# Nanobody variants against an archaeal HPF/RaiA family protein

The target is an archaeal ribosome-associated protein of the HPF/RaiA family.

Target sequence: MSGGTPKTKPEHIQFVGVSELSPEDQESVSKITTEHYDKIKRSVHNLTNLTVHVKTYQQDGNRKKYSMHVRVDTPTKQQFVSTNSDDWELPKALHKAFEDIMNQIHHKLHTDVSRPS

Starting nanobody, numbered sequentially along the chain: AVQLQASGGGFVQPGGSLRLSCAASGFTFSYYFMGWFRQAPGKEREFVSAISGSGRTTYYADSVKGRFTISRDNSKNTVYLQMNSLRAEDTATYYCAAGRLVIGSIAEYYDYWGQGTQVTVSS

All structures and outcomes here are computed rather than measured, so real binding may differ.

## 1. Y109I

The predicted effect of Y109I on binding, judged against the starting design, is a large reduction. In the binder's CDR3, Y109 lies against target I13 and hydrogen-bonds to the backbone of target E11. With isoleucine, the nanobody has no reliable placement, perhaps because the shorter side chain offers neither ring nor hydroxyl. The starting design remains the incumbent.

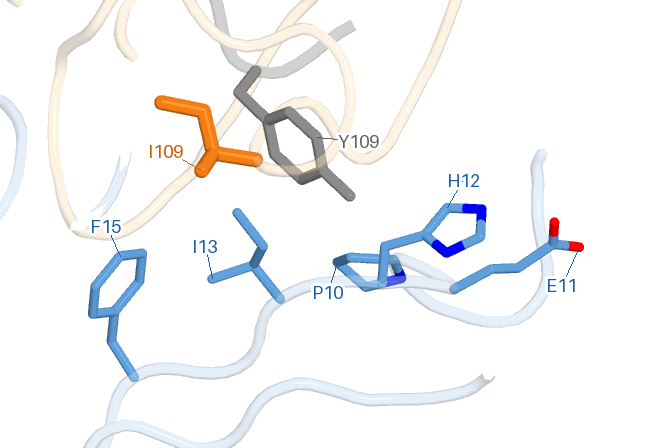
Y109I beside target E11, H12 and I13, with the old side chain gray, the new one orange and target residues blue. Here and below, any dashes link polar atoms that lie close in one sampled model; a bond that most other predictions lack is treated as absent in the text.

## 2. V102L

Modelling V102L predicts much poorer binding. V102, in CDR3, hydrogen-bonds to target S30 through its backbone. Leucine could in principle do the same, so that contact does not explain why the complex becomes uncertain. Valine's β-branching may help shape the loop.

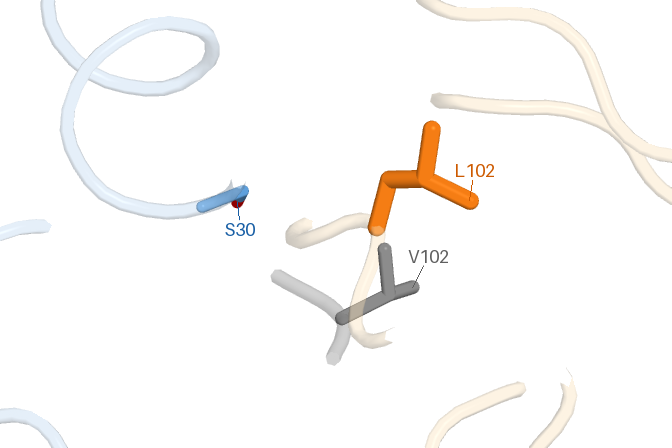
V102L next to target S30.

## 3. L101N

For L101N, the takeaway is that predicted binding deteriorates sharply. L101 in CDR3 rests on a hydrophobic patch formed by target F15 and V18. The variant finds no convincing fit, plausibly because burying an amide there sacrifices hydrogen bonds to water.

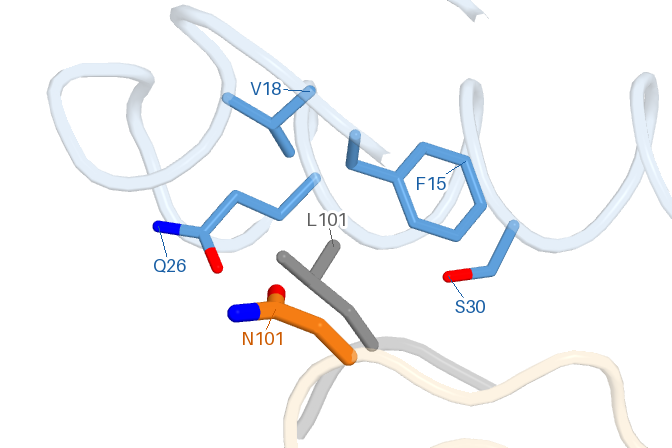
L101N among target F15, V18, Q26 and S30.

## 4. V102Y

V102Y is expected to lower affinity greatly. The binder can no longer be placed with confidence, leaving the backbone bond to target S30 in doubt. Both an aliphatic and an aromatic replacement fare badly, which suggests a need for valine's compact shape.

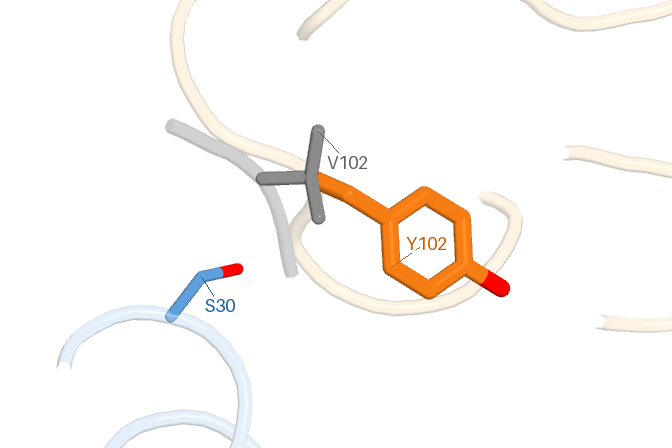
V102Y alongside target S30.

## 5. I103T/Y109L

Against the incumbent, the computed effect of I103T/Y109L is a large loss of binding. I103 in CDR3 bridges target strand residues I13 and F15 and target helix residues T33, T34 and Y37. Threonine offers that surface less hydrocarbon, while Y109L removes the ring beside target I13. No dependable complex emerges, and either mutation could be responsible.

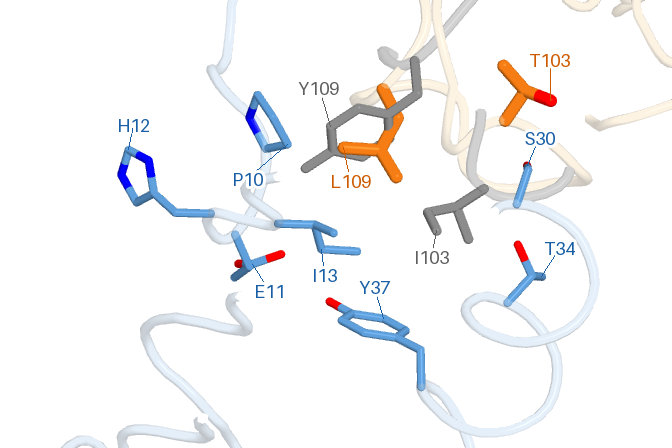
I103T/Y109L with target E11, I13, T34 and Y37.

## 6. L101I

The prediction for L101I suggests better binding. Isoleucine keeps leucine's contacts with target F15 and V18 and also reaches target Q26, which gains a hydrogen bond from binder R100. Moving the branch nearer the backbone seems to improve the fit while keeping the patch covered. This variant becomes the incumbent.

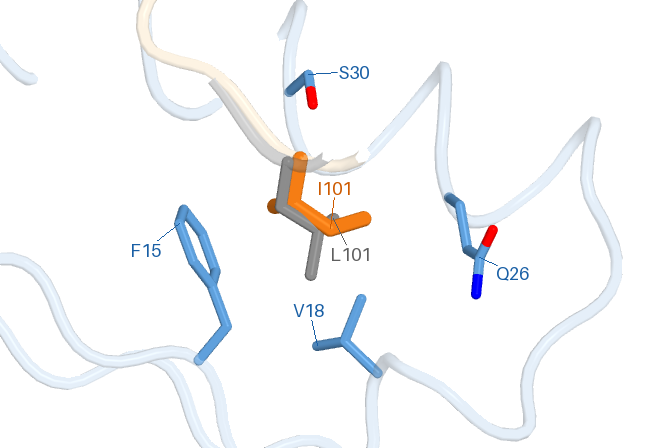
L101I against target F15, V18 and Q26.

## 7. G53S

The upshot of G53S is that modelled binding deteriorates. G53 in CDR2 only grazes target E27. Serine forms a hydrogen bond to that glutamate, but binder S52 loses its own. The trade appears unfavorable, perhaps because a side chain here disturbs the loop.

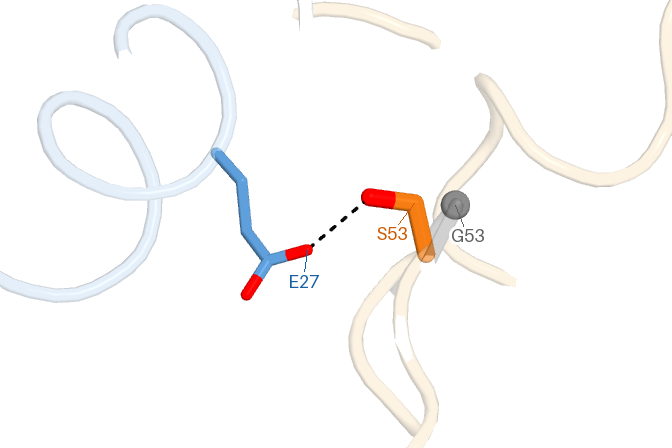
G53S beside target E27.

## 8. R56I

R56I is expected to leave affinity about where it is. R56 in CDR2 makes only glancing contact with target E27, and isoleucine has no consistent partner. The positive charge apparently adds little, despite the nearby acid. The incumbent keeps R56.

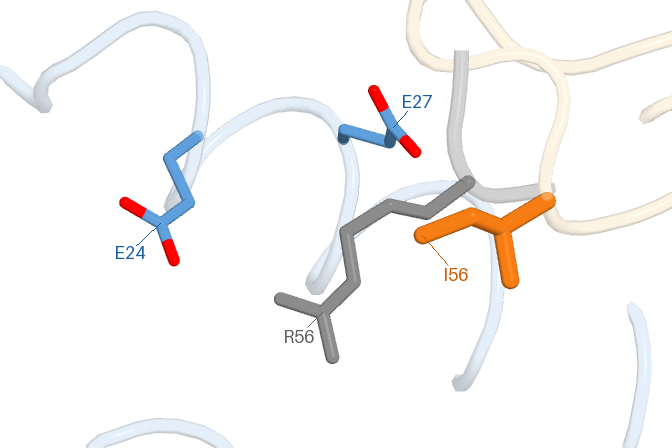
R56I near target E24 and E27.

## 9. Y109I

On the L101I background, the predicted effect of Y109I is again a steep reduction in binding. In this incumbent, Y109 leans on target I13 without the bond to target E11, yet replacing it still leaves the docking unresolved. That points to the aromatic ring as the likelier contribution.

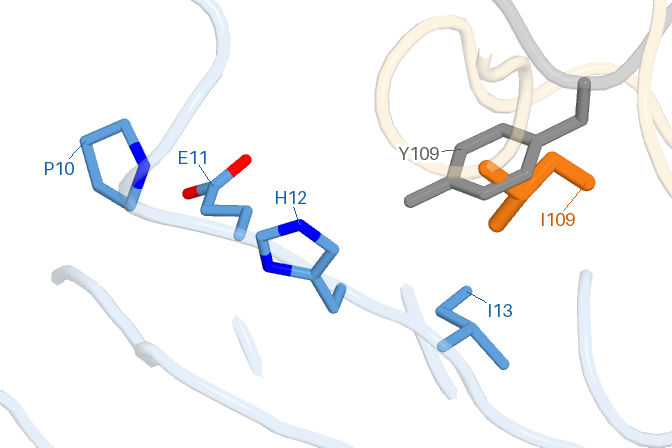
Y109I with target P10, E11, H12 and I13.

## 10. Y31K/I103T

Modelling Y31K/I103T predicts far poorer binding. Binder Y31 in CDR1 sits against target P23, a common pairing of rings, while binder I103 touches target I13 and T33. Both positions become more polar, and no trustworthy arrangement results. I103T has now appeared in two poor variants, though neither isolates it.

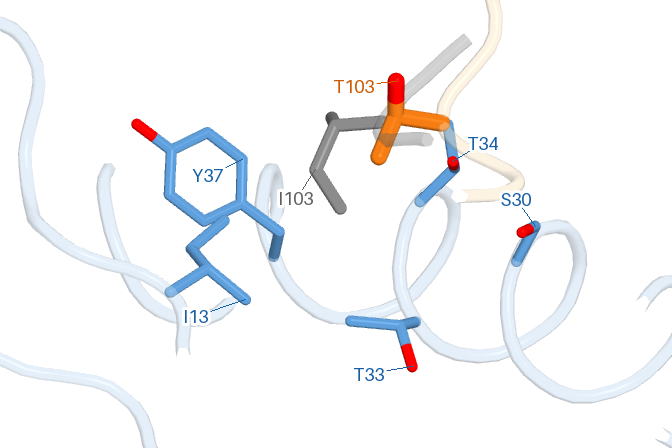
I103T near target I13, T33 and Y37, with the variant laid onto the earlier design's pose.

## 11. I101W/E108D

With I101W/E108D, the message is that predicted binding falls steeply. Binder I101 fits among target F15, V18 and Q26, and E108, also in CDR3, touches target P10. Tryptophan may be too bulky or aspartate too short, but the variant has no settled binding mode and the two effects cannot be separated.

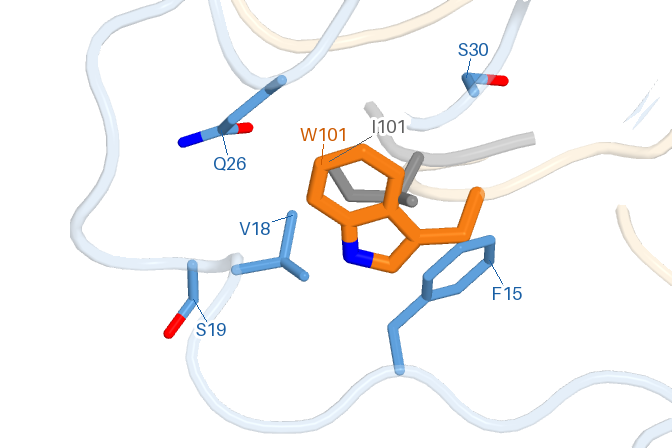
I101W among target F15, V18, S19 and Q26.

## 12. I103N

I103N is expected to weaken affinity severely. It puts a polar amide where isoleucine meets target I13 and T33, and the binder's position becomes uncertain. This single mutation shows that position 103 matters in its own right, probably as a hydrophobic wedge between the target's strand and helix.

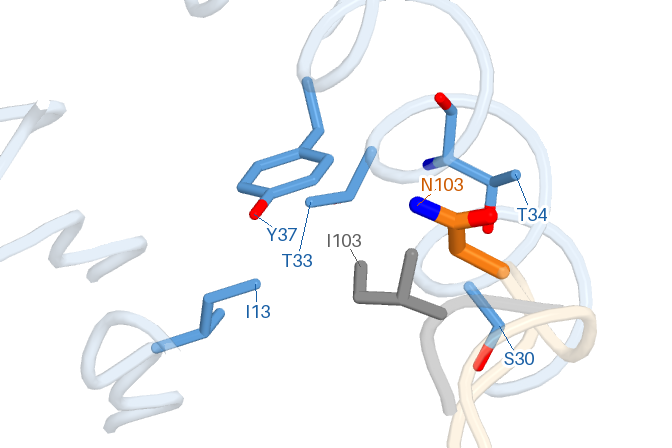
I103N near target I13, T33 and T34, superimposed on the earlier design's pose.

## 13. I101P

Relative to the incumbent, I101P brings a large reduction in computed binding. No credible complex remains to show what becomes of the contacts with target F15, V18 and Q26. Proline has less reach than isoleucine and restricts the backbone, so it may both uncover the patch and distort CDR3.

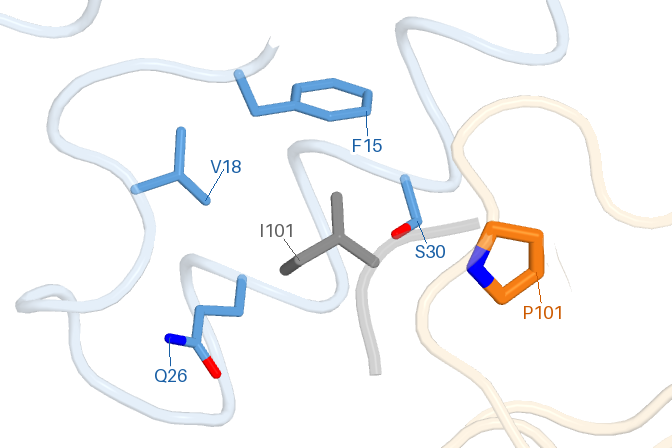
I101P by target F15, V18 and Q26, overlaid on the earlier design's pose.

## 14. S52K/R56E

Assessing S52K/R56E gives much weaker predicted binding. In CDR2, K52 still touches target E27 but lacks serine's hydrogen bond, and binder S54 also loses a bond to that glutamate. Binder E56 has no lasting target contact. The tolerance of R56I makes S52K the likelier cause, although repulsion between the new glutamate and target E27 could contribute.

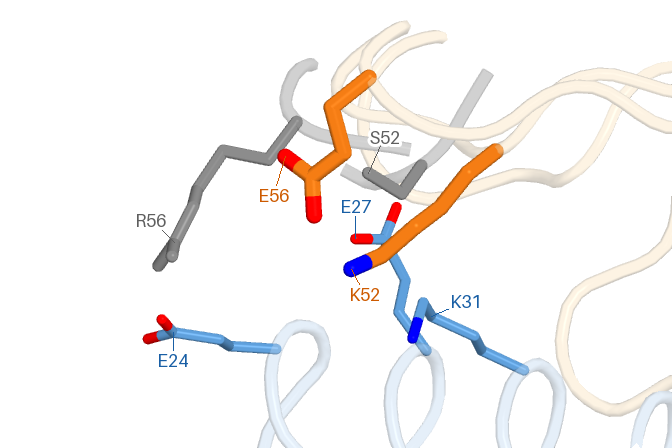
S52K/R56E facing target E24, E27 and K31.

## 15. G53H

The takeaway for G53H is that predicted binding deteriorates badly. Where glycine brushed target E27, histidine presses against target Q26. Binder R100 and I101 both lose their hold on Q26, and binder S54 loses its backbone bond to E27. As with serine, a new contact costs existing ones, suggesting little room for a side chain.

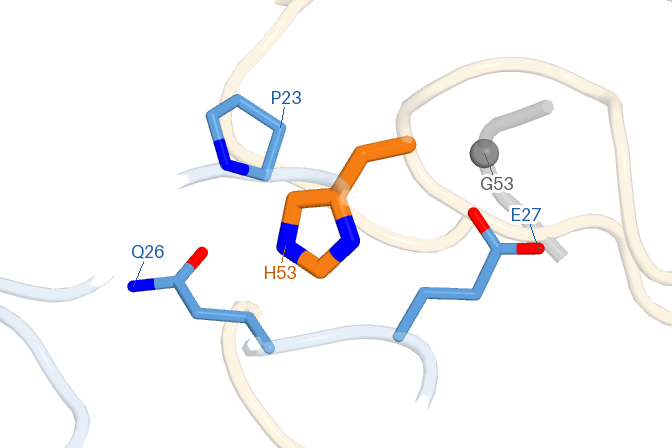
G53H beside target P23, Q26 and E27.

## 16. F33W

F33W is expected to raise affinity substantially. F33 in CDR1 lies on the target helix at E27 and S30, and tryptophan keeps both contacts while extending to target K31. Binder Y59 also gains a hydrogen bond to target E35. The larger ring probably covers the helix more fully and helps seat CDR2. F33W joins L101I in the incumbent.

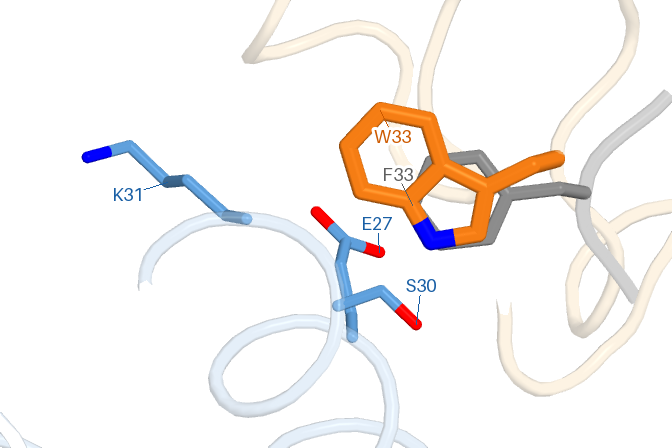
F33W against target E27, S30 and K31.

## 17. G104A/I106L

The predicted effect of G104A/I106L on binding, judged against the incumbent, is an improvement. In CDR3, A104 retains glycine's backbone hydrogen bond to target T34 and now also nestles against that residue. L106 contacts target Y37, as isoleucine did. The added methyl may fill a small gap, or leucine may suit the ring better, but neither mutation is tested alone. Both are carried forward.

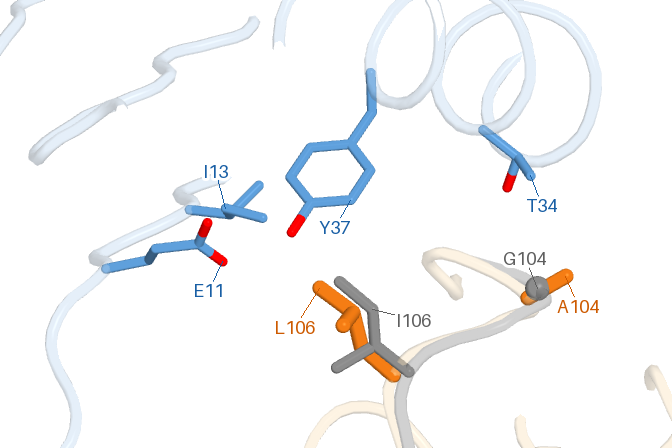
G104A/I106L with target E11, I13, T34 and Y37.

## What this target wants from a binder

The best design carries F33W/L101I/G104A/I106L. It is predicted to bind far better than the start, with a confidently modelled interface.

Final sequence: AVQLQASGGGFVQPGGSLRLSCAASGFTFSYYWMGWFRQAPGKEREFVSAISGSGRTTYYADSVKGRFTISRDNSKNTVYLQMNSLRAEDTATYYCAAGRIVIASLAEYYDYWGQGTQVTVSS

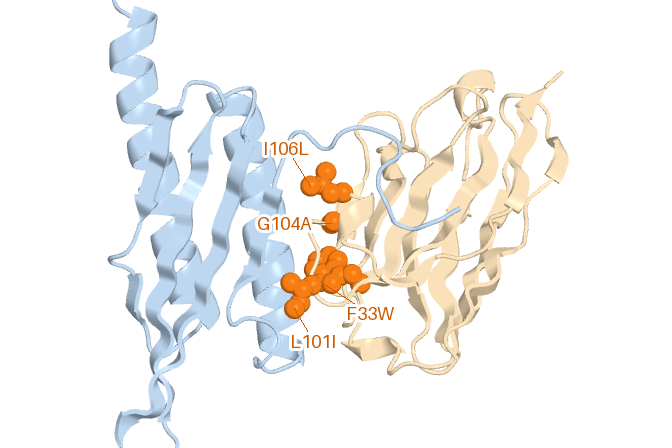
The final complex, with the target pale blue, the binder pale orange and side chains that differ from the start as orange spheres.

The predictions favor a closely fitted, hydrophobic CDR3 spanning the target's strand and helix. Isoleucine is the best residue tried at binder position 101, against target F15, V18 and Q26, and at 103, against target I13, F15, T33 and Y37. Between them, compact V102 makes a backbone bond to target S30. Binder position 109 prefers tyrosine, which in the final model rests on target I13 and bonds to its backbone. Binder A104 and L106 are favored as a pair, against target T34 and Y37.

Along the helix, the models favor a broad aromatic at binder position 33, with tryptophan covering target E27, S30 and K31. CDR2 does best with small residues around target E27: serines at 52 and 54 for hydrogen bonding, and glycine between them. Binder Y59 and R100 add bonds to target E35 and Q26, respectively, though neither is tested by mutation. Binder position 56 appears more forgiving.

The predictions argue against polar residues at binder positions 101 and 103, proline at 101, larger side chains at 53 and 102, and an aliphatic replacement for Y109. Y31K, S52K, R56E, I101W and E108D are also suspect, though each is seen only alongside another mutation. Throughout, the favored variants add contacts while keeping their neighbors' hydrogen bonds intact.